Side-chain substitutions in a minibinder against a glutathione S-transferase C-terminal domain-containing protein

The target was a glutathione S-transferase C-terminal domain-containing protein from Pseudomonadota.

Target sequence: MAYMVAFEIHPLNNLRVLNRLGTQFDADDDAVAQWFVHWVTATFDPLEAMLAGSRETGQFCHGDAPTLADICLYSQIWNNQRFSIPIETWPTIARIFSDLDGLPGFRNAAPPNQPDAE

Starting binder sequence: SEAERQLVNLALEFSIVVRKDLVKQAKKKGLKRKDIDFQNFNAMQGFAMAAMEGQAVGGSKKDFRAIFFRYLGTDLSPSQEKLIDKAVDVLSQ

Structure prediction before any mutation:
């Protein structure tokens, strides 16, 4: 269940699929954004309910140490910001993201926070 | 678990290595910062997905490598492949 991002969002919202929408169906940027938002919402709504209701949920998705599920969630939430999706819709997800972003390992590995080669 | 912690740390390191490679390629491929960020996040997520699938299905080192290449592709830098091989070793323990 904590892998819903991996198995529900990634296959439908990866770069290959988004590009194919443009090339095969002439989807413009707004259409691609609506596609992206739809699948994020369809996955995050039930994910929020499961995380909020599960005894396994701690500081992170599965207890108080980060797991691979947290890597998937963290990266997905940064991708969501490309499409201006507010995180506040999902309060438990938002809290977990905030806690992960407080870890130097996660914050330094976040693509927007990495120094570019000049 | 220790294996999970190791895999999490490798995924974080993979994100850093991938971005360095993408920045080097940006001029040749016409990649803008937003494109680099998006591919970087997809690679970070793909690495974690491959590791989770490997944990769930098990197998040989050859099986685990195949999972990683399915999520990440086969046009990978030597530094990226080294991190994949470390993850394969962890999954095999």
């Amino acid at each position: 269940m904590a892998y819903m991002v991996a198995f529900e969002i990634h296959p439908l919202n990866n770069l290959r699929v988004l590009n194919r929408l443009g090339t095969q169906f002439d989807a413009d940027d707004d259409a691609v954004a609506q596609w992206f938002v739809h699948w994020v919402t369809a996955t995050f709504d039930p994910l929020e309910a499961m995380l909020a209701g599960s005894r396994e949920t701690g500081q992170f998705c599965h207890g108080d140490a980060p797991t691979l599920a947290d890597i998937c969630l963290y990266s997905q939430i940064w991708n969501n910001q490309r499409f201006s999706i507010p995180i506040e819709t999902w309060p438990t997800i938002a809290r977990i993201f905030s806690d992960l972003d407080g870890l130097p390992g996660f914050r330094n590995a976040a693509p927007p926070n990495q120094p570019d080669a000049e | 678990s220790e294996a999970e912690r190791q895999l999490v740390n490798l995924a974080l390191e993979f994100s850093i290595v991938v971005r360095k490679d993408l920045v080097k390629q940006a001029k040749k491929k016409g990649l803008k910062r937003k494109d680099i960020d998006f591919q970087n996040f997809n690679a970070m997520q793909g690495f974690a997905m491959a590791a989770m699938e490997g944990q769930a299905v098990g197998g040989s080192k050859k099986d685990f490598r195949a999972i990683f290449f399915r999520y990440l592709g086969t046009d990978l830098s030597p530094s990226q492949e080294k991190l994949i091989d470390k993850a394969v070793d962890v999954l095999s323990q």

All structures and outcomes described here were computed, and none was confirmed by experiment.

The first design, N40P, left predicted binding essentially unchanged. Asn40, in the binder's second helix, had rested against target Pro111, whereas proline made no lasting contact. Hydrogen bonds from binder Ser15, Arg33 and Lys34 also disappeared, apparently at little cost. The starting sequence remained the baseline.

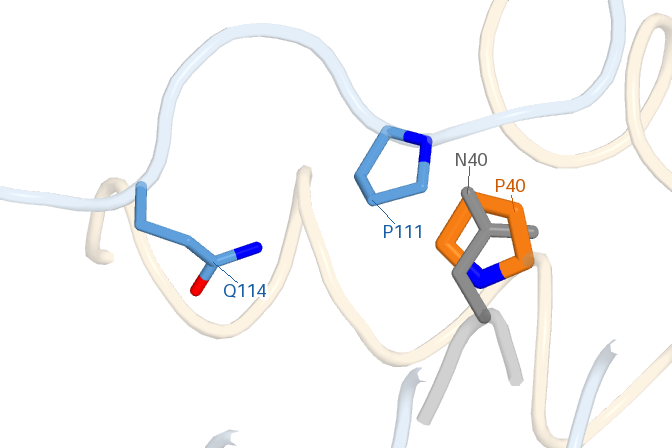
N40P is shown with target Pro111 and Gln114, with the old side chain gray, the new one orange and target residues blue. Dashes in these pictures mark polar contacts in a single prediction; the description keeps to bonds found in a majority of the models.

S15A/M49E performed on a par with the baseline in silico. Ser15, in the binder's first helix, had hydrogen-bonded to target Gln114 and the backbone of Ala109; alanine, lacking the hydroxyl, only grazed Ala109. In the second helix, Glu49 lay against target Ala6, whereas methionine had met His10. Binder Asn42 gained a hydrogen bond to His10, which may have offset the losses. Neither substitution was kept.

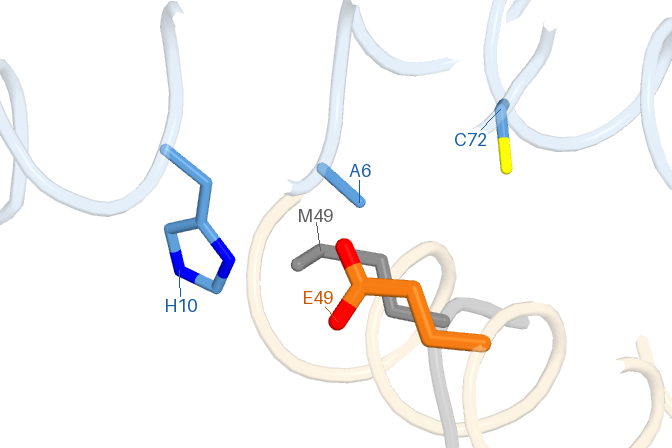
M49E is shown with target Ala6, His10 and Cys72.

A11M/Q45T was predicted to bind far more weakly. Binder Gln45 had hydrogen-bonded to target His10, Ser75, Gln76 and the Cys72 backbone, but the shorter threonine merely touched His10. In the first helix, Met11 met target Ile71 as alanine had, while binder Met44 lost contact with that residue. Lost reach at 45, crowding at 11 or both could have been responsible, and the pair was discarded.

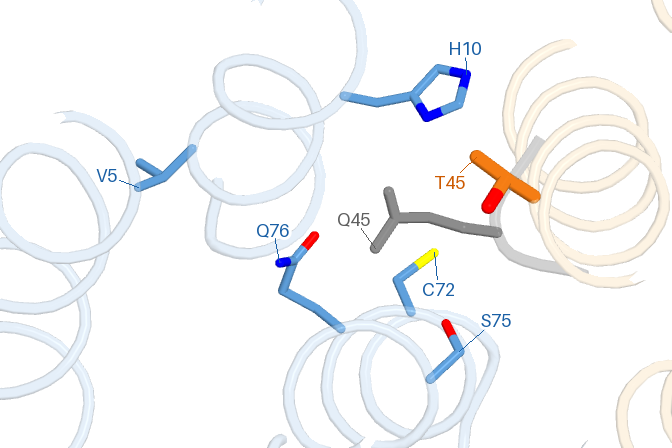
Q45T is shown with target His10, Cys72, Ser75 and Gln76.

E4M/Q45M outperformed the baseline in silico. Near the binder's amino terminus, Met4 preserved the packing of glutamate against target Thr67 and Leu68, without its hydrogen bond to the Leu68 backbone. Met45 gave up the hydrogen bonds of glutamine and lay against target Ala6, His10, Cys72 and Gln76. Burying a polar group carries a cost in lost hydration, so flexible nonpolar chains may have suited these sites better, although their separate contributions were unresolved. This design became the baseline.

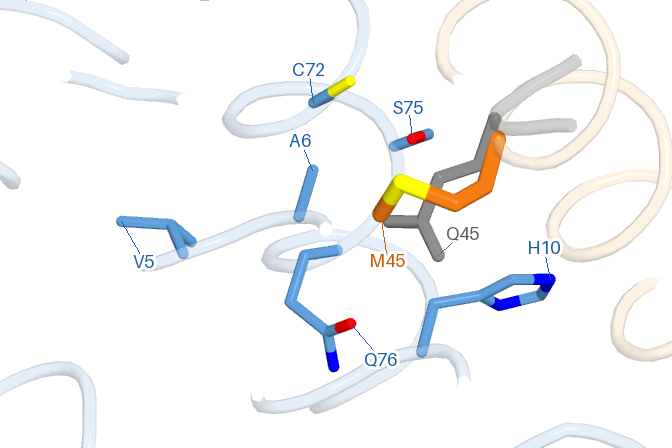
Q45M is shown with target Ala6, His10, Cys72, Ser75 and Gln76.

With R70S, predicted binding stayed about the same. This position, in the binder's third helix, had no persistent contact with the target as either arginine or serine, which probably explained the tolerance. The substitution was not retained.

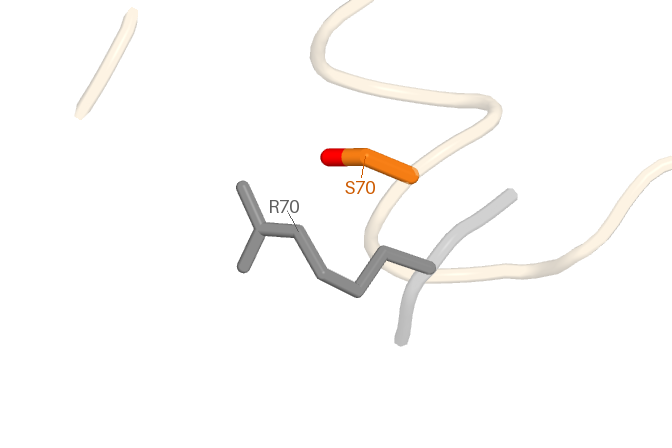
R70S is shown with no target residue near enough to be drawn.

Predicted binding was stronger with N42D. Asn42, in the binder's second helix, had leaned on target His10, whereas aspartate lay against Asn14 and hydrogen-bonded to the backbone of Leu15. Leu15 begins a target helix, where exposed backbone NH groups are natural partners for a carboxylate, and this may account for the gain. Binder Ile16 and Phe41 also picked up contacts with target Asn108 and Tyr74, respectively. N42D joined the two methionines in the baseline.

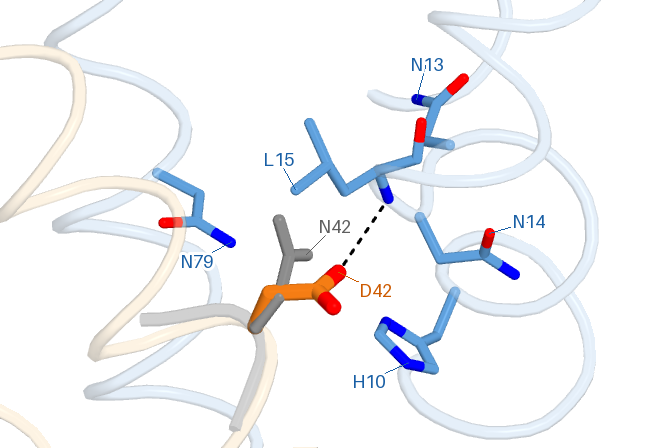
N42D is shown with target His10, Asn14, Leu15 and Asn79.

V8P/L12Y underperformed in silico by a wide margin. Both positions faced a largely nonpolar patch from the binder's first helix. Pro8 kept the contacts of valine with target Thr67, Leu68 and Ile71 but lost Pro66 and Phe106. Tyr12 still met target Ile71, Gly105 and Phe106 but no longer Ala109. Proline lacks the backbone NH that a helix needs, and tyrosine is bulkier than leucine, so either could have spoiled the fit. The baseline stood.

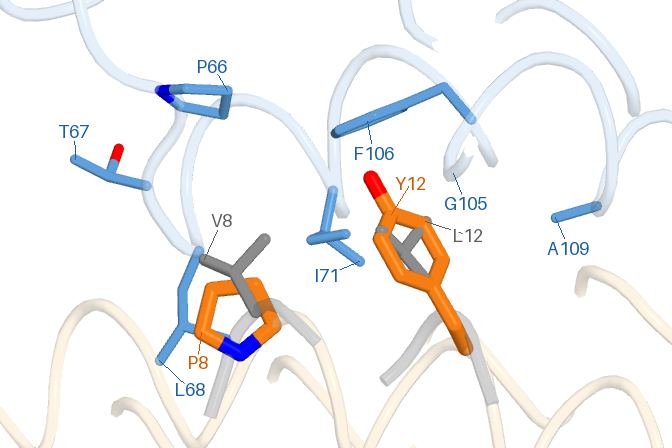
V8P/L12Y is shown with target Pro66, Thr67, Leu68, Ile71, Gly105, Phe106 and Ala109.

R19M/D35L was predicted to bind more weakly. Arg19, in the binder's first helix, had packed against target Pro111, and methionine settled on Gln114 instead. Asp35, in the second helix, had formed a salt bridge with target Arg82, which leucine exchanged for contact with Leu15. Losing that charge pair was a plausible cause, but the effect of replacing Arg19 could not be separated from it. Both substitutions were dropped.

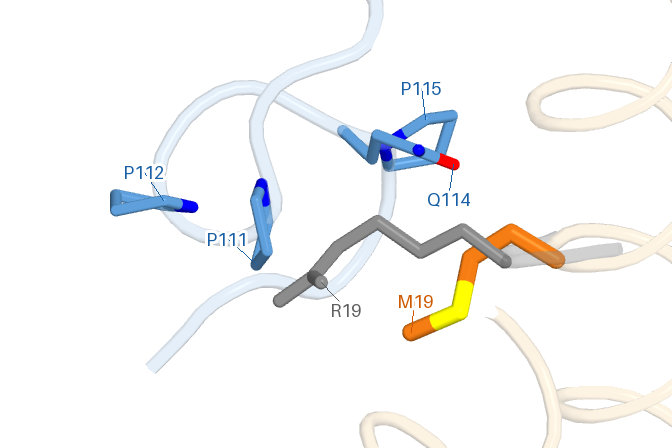
R19M is shown with target Pro111, Pro112, Gln114 and Pro115.

L7Y also underperformed the baseline in silico. Tyrosine occupied the same first-helix site against target Leu68 as leucine and found no additional partner. Neighboring binder Val8 lost its contact with Leu68, and the salt bridge from binder Asp35 to target Arg82 disappeared. The larger ring may have shifted the binder slightly, and leucine was retained.

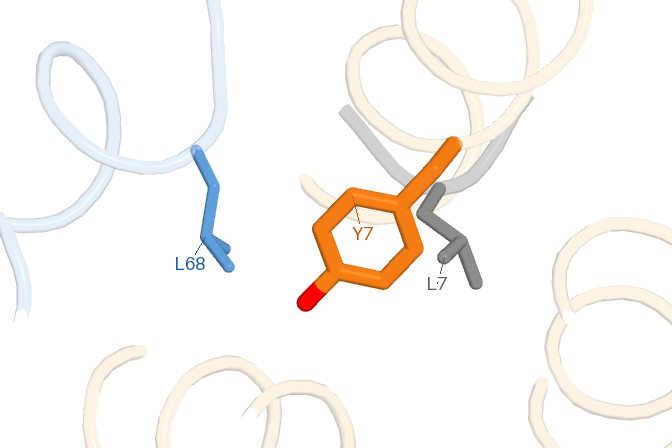
L7Y is shown with target Leu68.

For A48L, predicted binding was much weaker. Ala48, in the binder's second helix, had sat against target Ile71, yet the larger leucine only brushed Ile71 and Ser75. In the first helix, binder Met4, Leu7 and Val8 lost contacts with target Thr67, Leu68 and Pro66, respectively. This suggested that the extra volume held the binder away from the surface. The design was set aside.

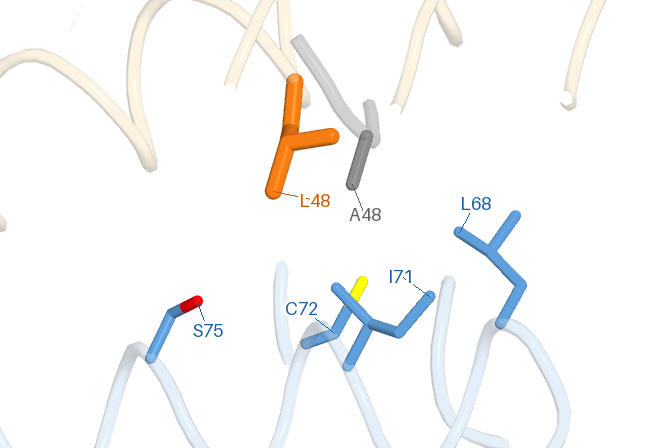
A48L is shown with target Leu68, Ile71, Cys72 and Ser75.

R33F/A48I was predicted to bind more weakly than the baseline. Binder Arg33 had engaged the target's acidic tail, forming a salt bridge with Asp116, touching Glu118 and hydrogen-bonding to the Pro112 backbone. Phenylalanine kept only the Glu118 contact. Ile48 reached target Ile71 and Cys72, but binder Leu12 lost Ile71. The result was consistent with limited room at 48, although the lost charge may also have mattered. Neither substitution was carried forward.

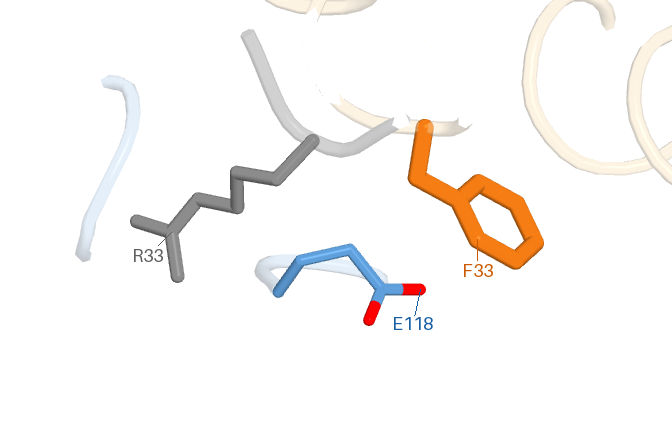
R33F is shown with target Glu118, the old binder laid onto the new pose.

A11R greatly underperformed in silico. Arginine maintained the contact of alanine with target Ile71 and added a hydrogen bond to Ser75. Farther along the same helix, however, binder Leu12 and Ser15 lost their interactions with target Ala109, and binder Ile16 left Asn108. A long, charged side chain probably fitted poorly in this close-packed site, whatever the new bond was worth. Alanine stayed in the baseline.

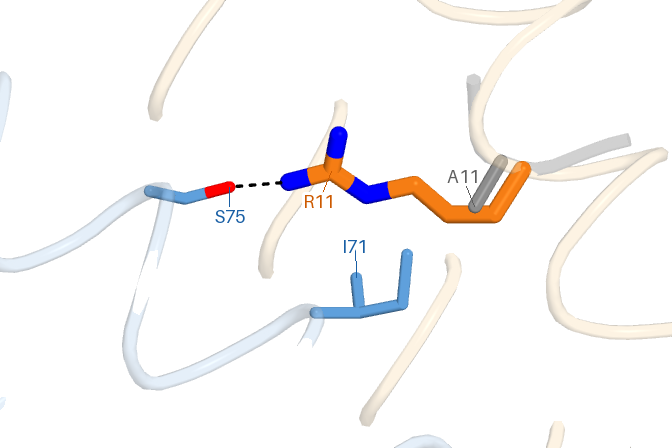
A11R is shown with target Ile71 and Ser75.

Predicted binding was far weaker with M4K/A11M. Binder Met4 had covered target Thr67 and Leu68, whereas lysine held no stable contact. Met11 touched target Leu68 as well as Ile71. The loss at position 4 may have contributed, but every design that enlarged Ala11 had now fared badly, pointing to a size limit there regardless of charge. The pair was rejected.

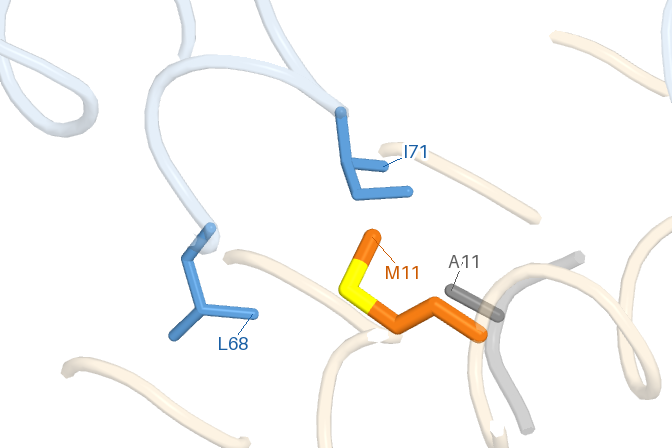
A11M is shown with target Leu68 and Ile71.

M52R made no appreciable difference to predicted binding. Met52, in the binder's second helix, had packed against target Ala2, Leu68 and Cys72. Arginine turned toward target Tyr3 and Phe7, while binder Ala51 regained contact with Leu68. Arginine can lie favorably against aromatic rings, so one set of contacts may simply have replaced another. The baseline kept methionine.

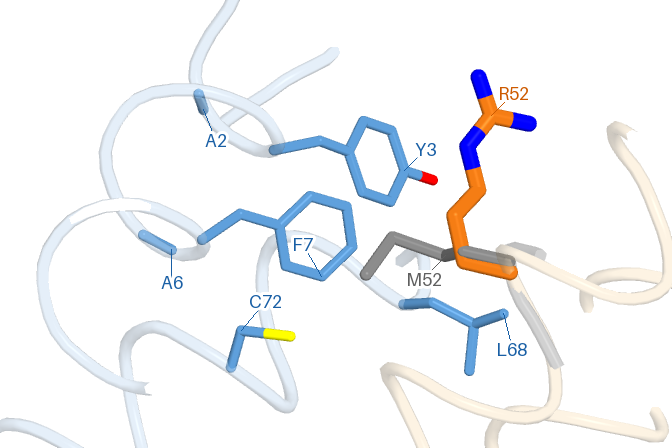
M52R is shown with target Ala2, Tyr3, Phe7, Leu68 and Cys72.

N40Q was predicted to bind more tightly. In the baseline, binder Asn40 scarcely reached target Ala109, whereas glutamine, one methylene longer, hydrogen-bonded to its backbone. Binder Ser15 lost its own bond to that backbone, but binder Arg19, Val23 and Met44 gained contacts with target Gln114, Asp116 and Ser75, respectively. Since proline at 40 had been neutral, asparagine had probably contributed little, and the longer amide may have made the position useful. N40Q entered the baseline.

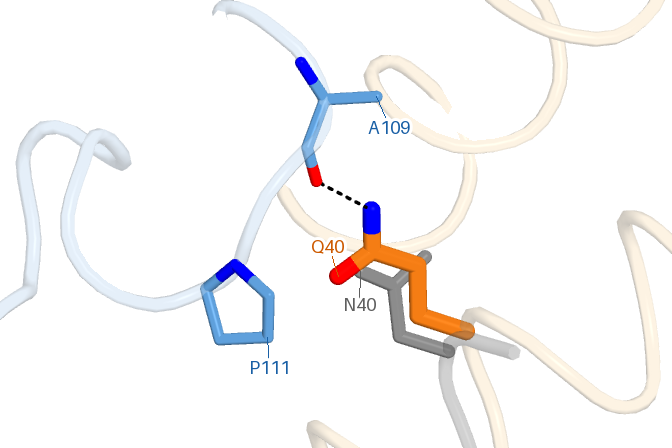
N40Q is shown with target Ala109 and Pro111.

R19S/R33L underperformed this baseline in silico. Binder Arg19 had packed against target Gln114 and formed a salt bridge with Asp116, and serine had no consistent partner. Binder Arg33 had rested on target Ala117, while leucine lay against Gln114. Removing two positive charges beside the acidic tail was a likely cause. Earlier designs lacking either arginine had also fared worse, although neither was ever replaced alone. The baseline was unchanged.

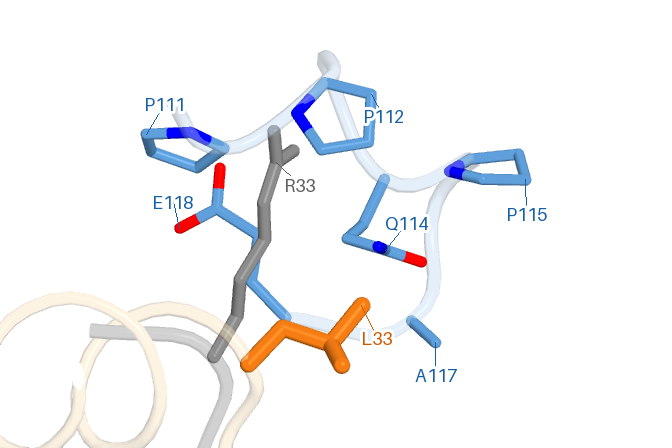
R33L is shown with target Pro111, Gln114, Ala117 and Glu118.

The best design overall was E4M/N40Q/N42D/Q45M, which had a confidently modelled interface and was predicted to bind far more tightly than the starting binder.

Final binder sequence: SEAMRQLVNLALEFSIVVRKDLVKQAKKKGLKRKDIDFQQFDAMMGFAMAAMEGQAVGGSKKDFRAIFFRYLGTDLSPSQEKLIDKAVDVLSQ

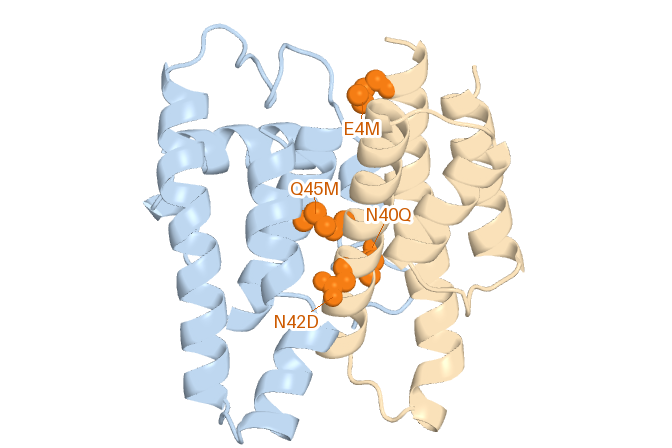
The final complex is shown with the target pale blue, the binder pale orange and the side chains that differ from the start as orange spheres.

The predictions favored a close nonpolar fit around target Leu68, Ile71 and Phe106, supplied by binder Met4, Leu7, Val8 and Leu12, with alanine at 11 and 48. Methionine at 45, tested together with Met4, suited the surface around target His10, Cys72 and Gln76. Binder Phe38 packed among target Leu15, Leu18 and Phe36, and binder Phe41 against Tyr74 and Trp78, but neither was varied.

The favored polar groups were a carboxylate at binder position 42, for the backbone of target Leu15, and a glutamine at 40, long enough to reach the backbone of target Ala109. On the less certain evidence of paired substitutions, the predictions also favored keeping binder Asp35 opposite target Arg82, and binder Arg19 and Arg33 near the acidic tail. Positions 15, 49, 52 and 70 tolerated the replacements tried.

The clearest feature to avoid was added bulk at 11 or 48, both facing target Ile71. Tyrosine at 7 was also disfavored, as were the designs carrying lysine at 4, threonine at 45, or proline at 8 with tyrosine at 12.